Designing a nanobody against a bacterial acyl carrier protein

Target, bacterial acyl carrier protein: MSRDEILAKVRDILVDQLGVDANAVTLEASFQDDLNADSLDLVELIMELEDQFGVKITDEEAQTLSTVGAAVDFIAARV

Starting nanobody: QVQLVESGGGSVQAGGSLRLSCAASGNTDGIDWMGWFRQGPGKEREGVASILVARGKAYYTDSVKGRFTISQDNAKNTIYLQMNSLKPEDTAMYFCAGLEELTTRPFDPELYDYWGRGTQVTVSS

Every structure and outcome described here is a computed prediction, with no experimental measurement behind it.

1. What does Pro106→Phe, in the binder's CDR3, do to the starting design? The variant scores below it. Proline rests against the target's Met47, and so does phenylalanine. Nearby, the binder's Thr104 gains contact with Met47 but loses its backbone hydrogen bond to the target's Asp59. Proline's rigid ring may hold the loop in a shape that favors this bond. The starting design remains the running best.

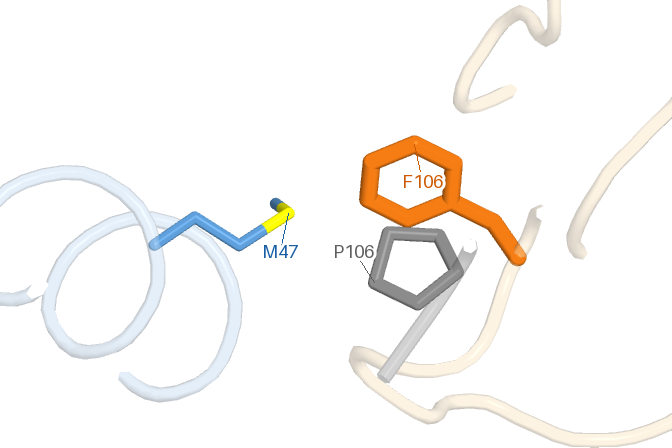
Pro106→Phe beside the target's Met47, with the old side chain in gray, the new one in orange and target residues in blue. Here and below, any dashes link polar atoms that lie close in one sampled model; the text goes by what most predictions agree on, which may be fewer bonds.

2. How does the CDR3 pair Thr104→Phe/Pro106→Asn fare? It scores below the running best. Asn106 still meets the target's Met47, and Phe104 spreads over target residues Ile46, Met47, Thr58, Asp59 and Ala62. However, the hydrogen bonds from binder positions 103 and 104 to Asp59 disappear, as does the salt bridge from the binder's Arg55 to the target's Asp38. Broader packing seems a poor exchange for these polar contacts, though the mutations cannot be judged separately.

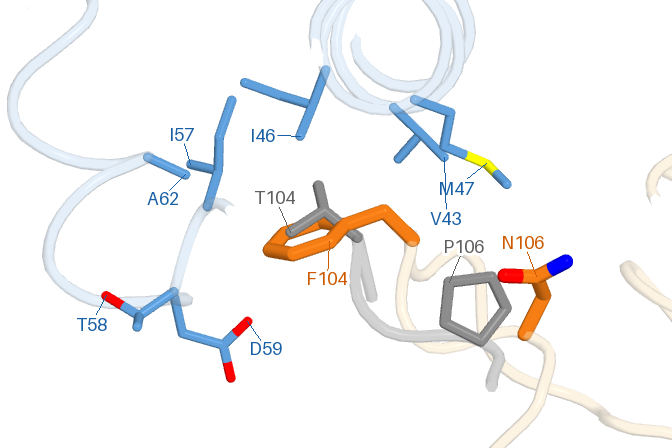
Thr104→Phe/Pro106→Asn among target residues including Ile46, Met47 and Asp59.

3. What follows from Tyr59→Phe/Arg105→Gly, in CDR2 and CDR3? This design scores above the start and becomes the running best, carrying both mutations forward. Phe59 lies against the target's Met47 as tyrosine did, and position 105 only grazes the target before and after. Elsewhere, the binder's Lys57 gains a salt bridge to the target's Glu48, while the binder's Arg55 stops packing against the target's Glu44. The new bridge may help, but the contacts do not show which mutation is responsible.

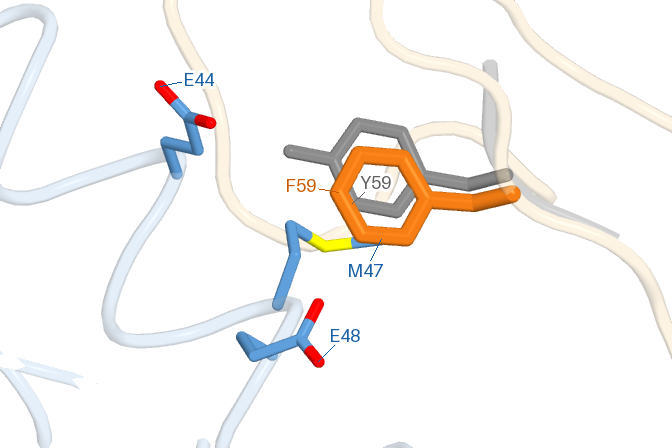
Tyr59→Phe with the target's Glu44, Met47 and Glu48.

4. Where does Leu102→Ile, in CDR3, place the design? Far below the running best. Leucine fits against the target's Ser39, Leu40 and Val43, whereas isoleucine no longer reaches Ser39, and the binder's Ala54 also comes away from Leu40. The side chains are equal in size and similarly hydrophobic, so shape is the likely cause: isoleucine branches closer to the backbone.

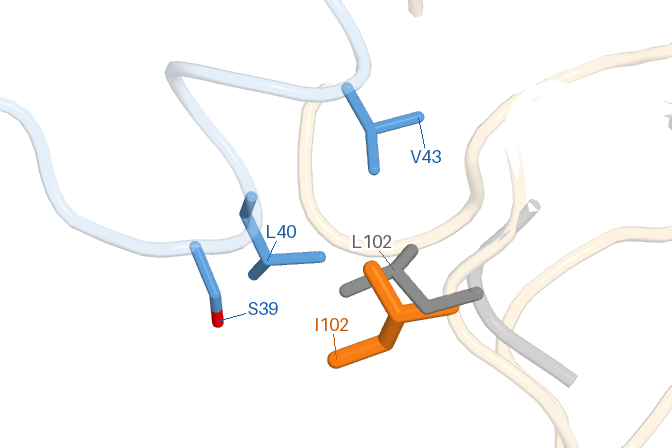
Leu102→Ile with the target's Ser39, Leu40 and Val43.

5. How does Arg55→Lys, in CDR2, compare? It scores above the running best and takes its place. Arginine forms salt bridges with the target's Asp38, Asp41 and Glu44 and leans on Leu40. Lysine gives up Asp38, keeps the rest and adds packing against Glu44. Its slimmer, flexible chain may settle more easily into this acidic patch while still supplying a positive charge.

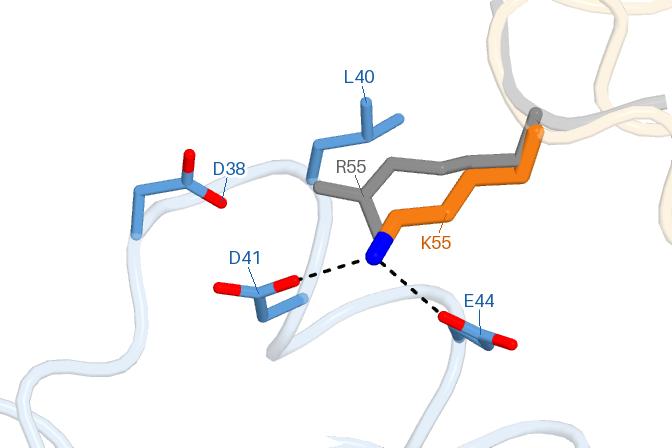
Arg55→Lys with the target's Asp38, Leu40, Asp41 and Glu44.

6. What is the effect of Trp33→Tyr/Lys57→Arg, in CDR1 and CDR2? The pair scores far below the running best. Arg57 keeps lysine's salt bridge to the target's Glu48 and adds bridges to Glu44 and Asp51. Tyr33 retains tryptophan's contact with the target's Met47 but loses Val43, and the binder's Leu102 loses Val43 as well. Extra charge pairing apparently cannot make up for uncovering this hydrophobic spot, although either mutation could contribute.

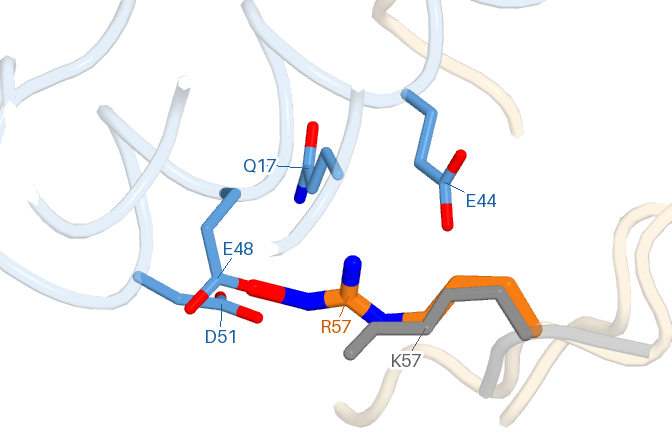
Lys57→Arg with the target's Gln17, Glu44, Glu48 and Asp51.

7. What happens with Leu52→Val/Leu102→Ile, in CDR2 and CDR3? The result scores far below the running best, and no reliable placement on the target is predicted. Originally, Leu52 covers the target's Leu40 and Glu44, while Leu102 covers Ser39, Leu40 and Val43. Ile102 was already costly alone, and shortening the side chain at 52 may further loosen the fit around Leu40.

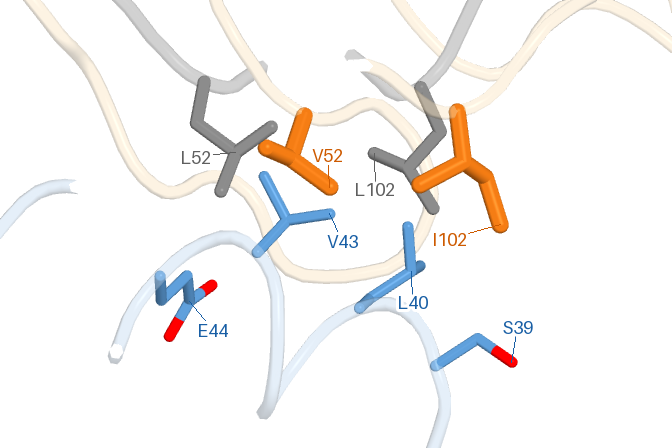
Leu52→Val/Leu102→Ile with the target's Ser39, Leu40, Val43 and Glu44.

8. How does the design respond to Gly30→Ser, in CDR1? It scores about level with the running best, and the mutation is not kept. Neither glycine nor serine makes a lasting contact with the target, so the added hydroxyl presumably has little to offer or disturb.

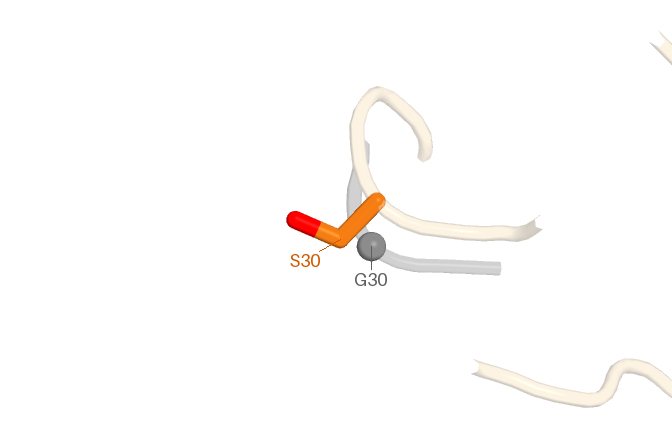
Gly30→Ser, with no target residue near enough to be drawn.

9. What comes of Thr104→Asp/Gly105→Lys, in CDR3? The design falls far below the running best. Thr104 hydrogen-bonds to the target's Asp59 and to the backbone of Ile57. Aspartate stays against the target's Ile46 but loses those bonds and sets a negative charge beside Asp59, which also loses its bond from the binder's Thr103. Lys105 forms salt bridges with the target's Glu50 and Asp59 and bonds to the Ile57 backbone, yet these gains seem too small to offset the repulsion and the broken threonine bonds.

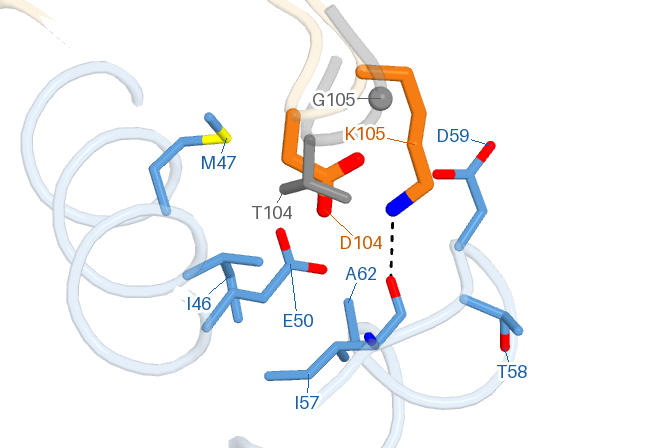
Thr104→Asp/Gly105→Lys among target residues including Ile46, Glu50, Ile57 and Asp59.

10. Where does Lys57→Asn, in CDR2, land? It scores below the running best. Both side chains touch the target's Glu44, and asparagine adds a hydrogen bond to it, but the salt bridge to the target's Glu48 is gone. With the rest of the binder unchanged, giving up a positive charge near this acidic surface plausibly costs more than the new bond returns.

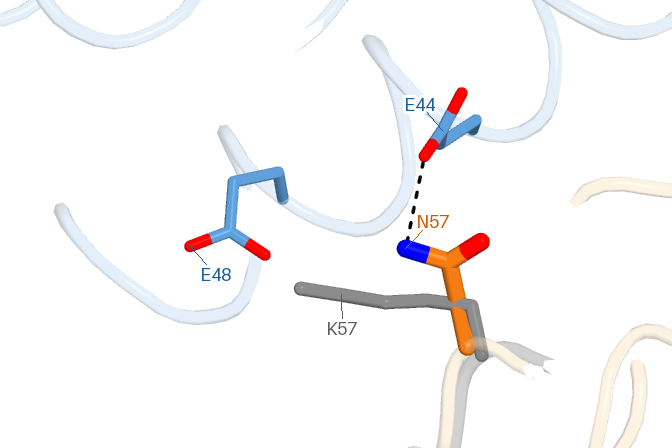
Lys57→Asn with the target's Glu44 and Glu48.

11. What does Leu102→Ile do now that the binder carries Lys55? Again it scores far below the running best. As in round 4, isoleucine holds the target's Leu40 and Val43 but misses Ser39, and the binder's Ala54 parts from Leu40. The preference for leucine's shape thus appears to hold with either arginine or lysine at 55.

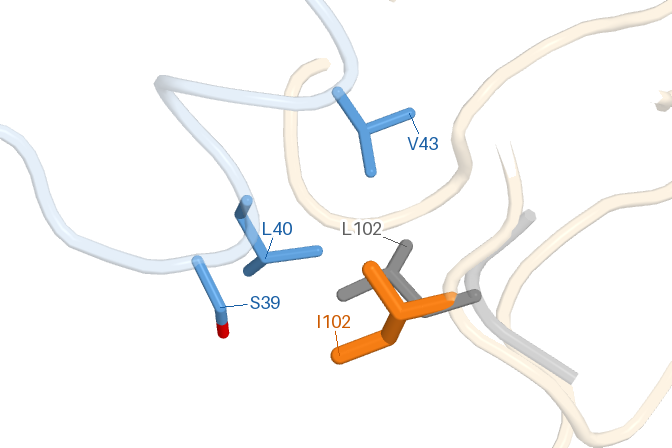
Leu102→Ile beside the target's Ser39, Leu40 and Val43.

12. How does Lys55→Arg/Leu102→Asp, in CDR2 and CDR3, turn out? It scores far below the running best, with no trustworthy model of the complex. Restoring Arg55 alone would recreate the round 3 design, which sat against the target's acidic patch, so the lost placement points to Asp102. A carboxylate probably suits the target's Leu40 and Val43 poorly, since it must shed water to occupy leucine's hydrophobic site.

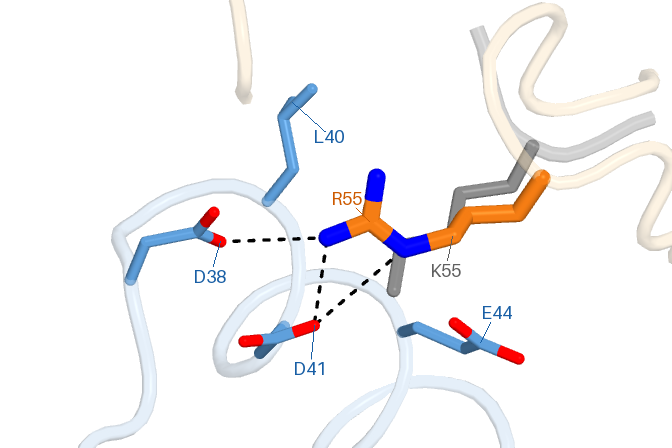
Lys55→Arg with the target's Asp38, Leu40, Asp41 and Glu44.

13. What about Trp33→Ile, in CDR1? This variant scores far below the running best. Tryptophan spans the target's Val43 and Met47, while isoleucine makes no persistent contact. The binder's Ala54 and Leu102 also lose the target's Leu40 and Ser39 respectively, although its Phe59 gains contact with the target's Asp51. The large indole ring seems both to reach the target and to support neighboring contacts.

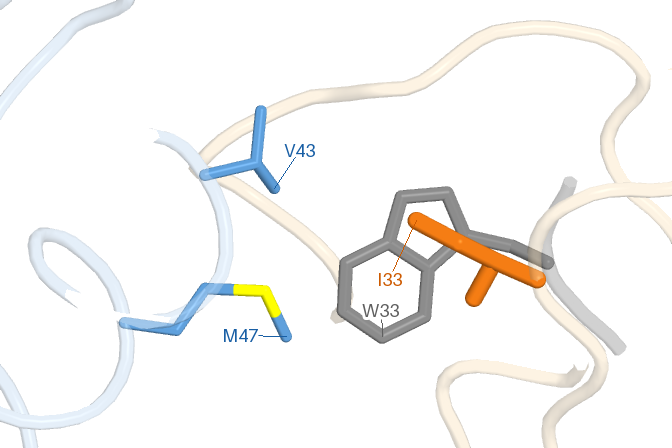
Trp33→Ile with the target's Val43 and Met47.

14. What does Thr103→Ser/Thr104→Trp, in CDR3, bring? A score far below that of the running best. Ser103 loses threonine's hydrogen bond to the target's Asp59 and only brushes Val43. Trp104 lies across the target's Val43, Ile46, Asp59 and Ala62 and still hydrogen-bonds to Asp59, but the backbone-mediated bonds with Ile57 and Asp59 vanish. As in round 2, aromatic bulk appears no substitute for closely fitted polar groups, though the serine may share the cost.

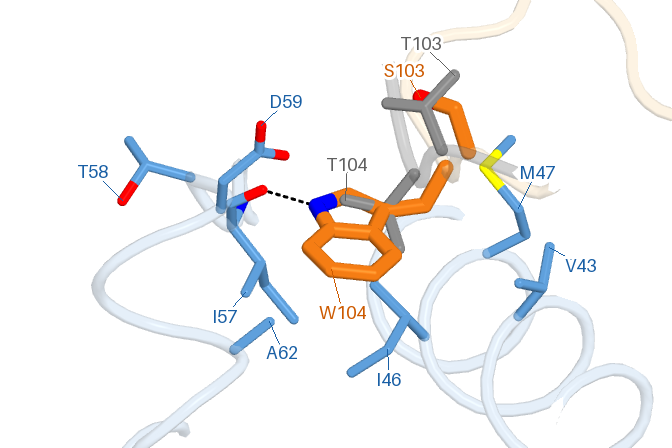
Thr103→Ser/Thr104→Trp among target residues including Val43, Ile46, Ile57 and Asp59.

15. How does Thr103→Asn, in CDR3, perform? It comes in below the running best. Asparagine can form hydrogen bonds, but here it only skims the target's Val43 and Asp59, losing threonine's bond to the latter. The binder's Thr104 also loses its bond to the target's Ile57 backbone, which suggests that Thr103 helps position its neighbor.

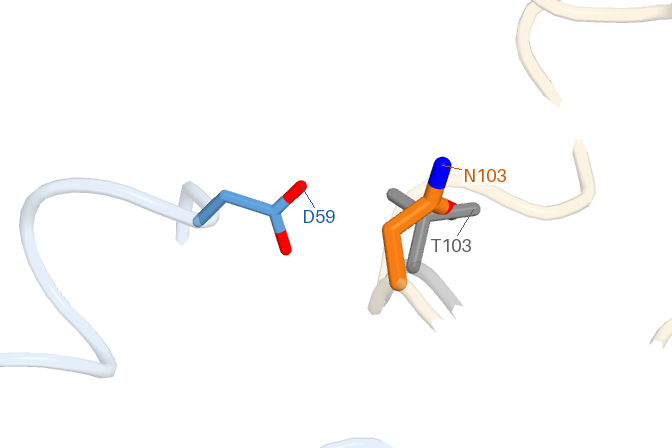
Thr103→Asn with the target's Asp59.

16. What is the outcome of Leu52→His, in CDR2? The variant scores far below the running best and cannot be placed on the target with confidence. Leucine nestles against the target's Leu40 and Glu44. A flat, more polar imidazole may fit that space badly, but there are no dependable new contacts to confirm this.

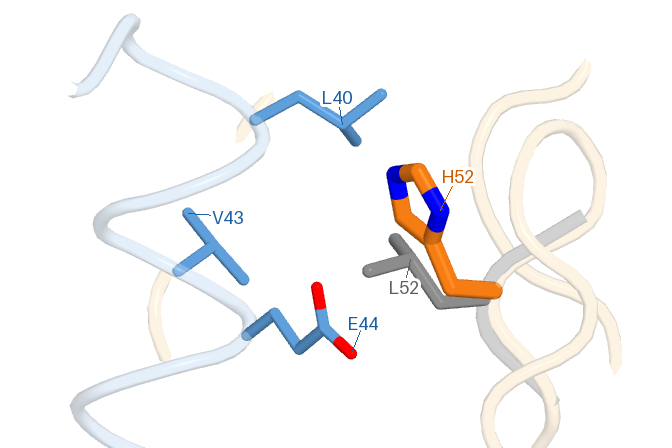
Leu52→His, laid onto the earlier design's pose, with the target's Leu40, Val43 and Glu44.

17. How does Lys57→Ser/Glu101→Leu, in CDR2 and CDR3, compare? It scores above the running best, and both mutations are kept. Ser57 trades the salt bridge with the target's Glu48 for a hydrogen bond to Glu44, against which it still rests. Leu101 has no stable target contact, but it removes a negative charge that sat close to the target's Asp59. Because Asn57 made the same trade and scored below lysine, relief of that repulsion is a plausible source of the gain, though neither mutation is tested alone.

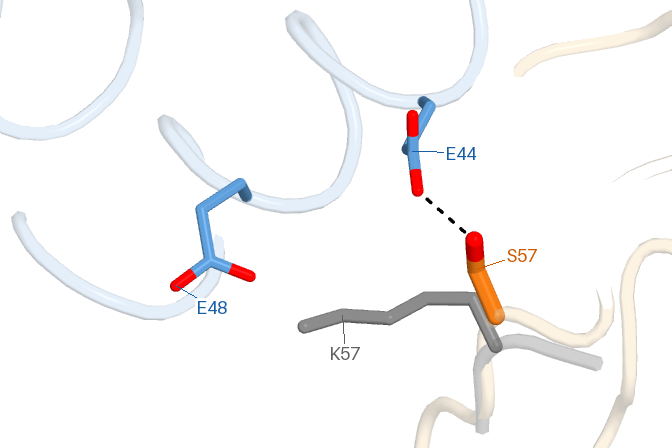
Lys57→Ser with the target's Glu44 and Glu48.

18. What results from Trp33→Tyr/Lys55→Arg, in CDR1 and CDR2? The score drops far below that of the running best. Tyr33 makes only glancing contact with the target's Val43 and Met47, which tryptophan covered. Arg55 regains the bridge to the target's Asp38 but loses packing on Glu44, and the binder's Asp62 comes near the like-charged Asp51 of the target. Both mutations may contribute, since round 5 favored lysine at 55 and every replacement of Trp33 has accompanied a large drop.

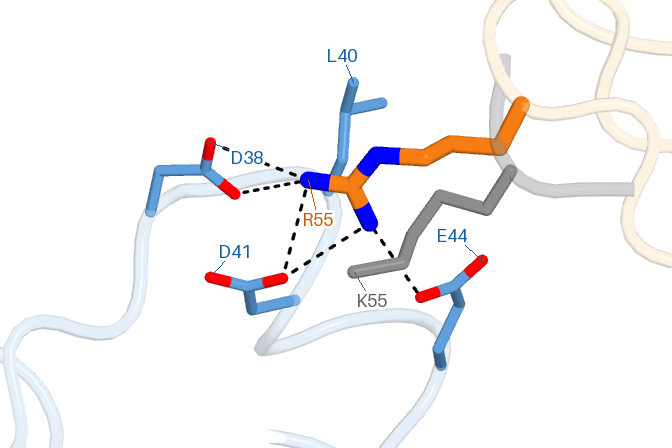
Lys55→Arg beside the target's Asp38, Leu40, Asp41 and Glu44.

The best design overall is that of round 17, which carries Arg55→Lys/Lys57→Ser/Tyr59→Phe/Glu101→Leu/Arg105→Gly. It scores far above the starting nanobody, and its interface is predicted with confidence.

Final nanobody: QVQLVESGGGSVQAGGSLRLSCAASGNTDGIDWMGWFRQGPGKEREGVASILVAKGSAFYTDSVKGRFTISQDNAKNTIYLQMNSLKPEDTAMYFCAGLELLTTGPFDPELYDYWGRGTQVTVSS

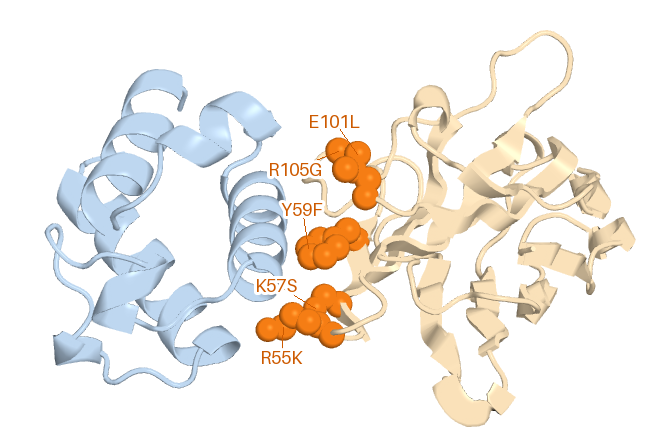
The whole final complex, with the target in pale blue, the binder in pale orange and the side chains that differ from the start as orange spheres.

Against this target, the predictions favor closely fitted hydrophobic side chains over its Leu40, Val43 and Met47. On the binder, that means a large indole at Trp33 and leucines at 52 and 102, supported by Ala54, Phe59 and Pro106. Shape appears to matter as much as hydrophobicity, since even isoleucine at 102 scores far below leucine.

Around that core, the predictions favor polar groups matched to an acidic surface. The binder's Lys55 pairs with the target's Asp41 and Glu44, its Ser57 bonds to Glu44, and its framework Lys65, never varied, pairs with the target's Asp51. The binder's small Thr103 and Thr104 supply hydrogen bonds around the target's Ile57 and Asp59.

The predictions disfavor shrinking the binder's Trp33, putting polar or differently branched residues at 52 or 102, and replacing those threonines. Negative charge near the target's Asp59 also seems best avoided. Added salt bridges or aromatic surface do not improve predicted binding when they come at the expense of the core packing or the threonine hydrogen bonds.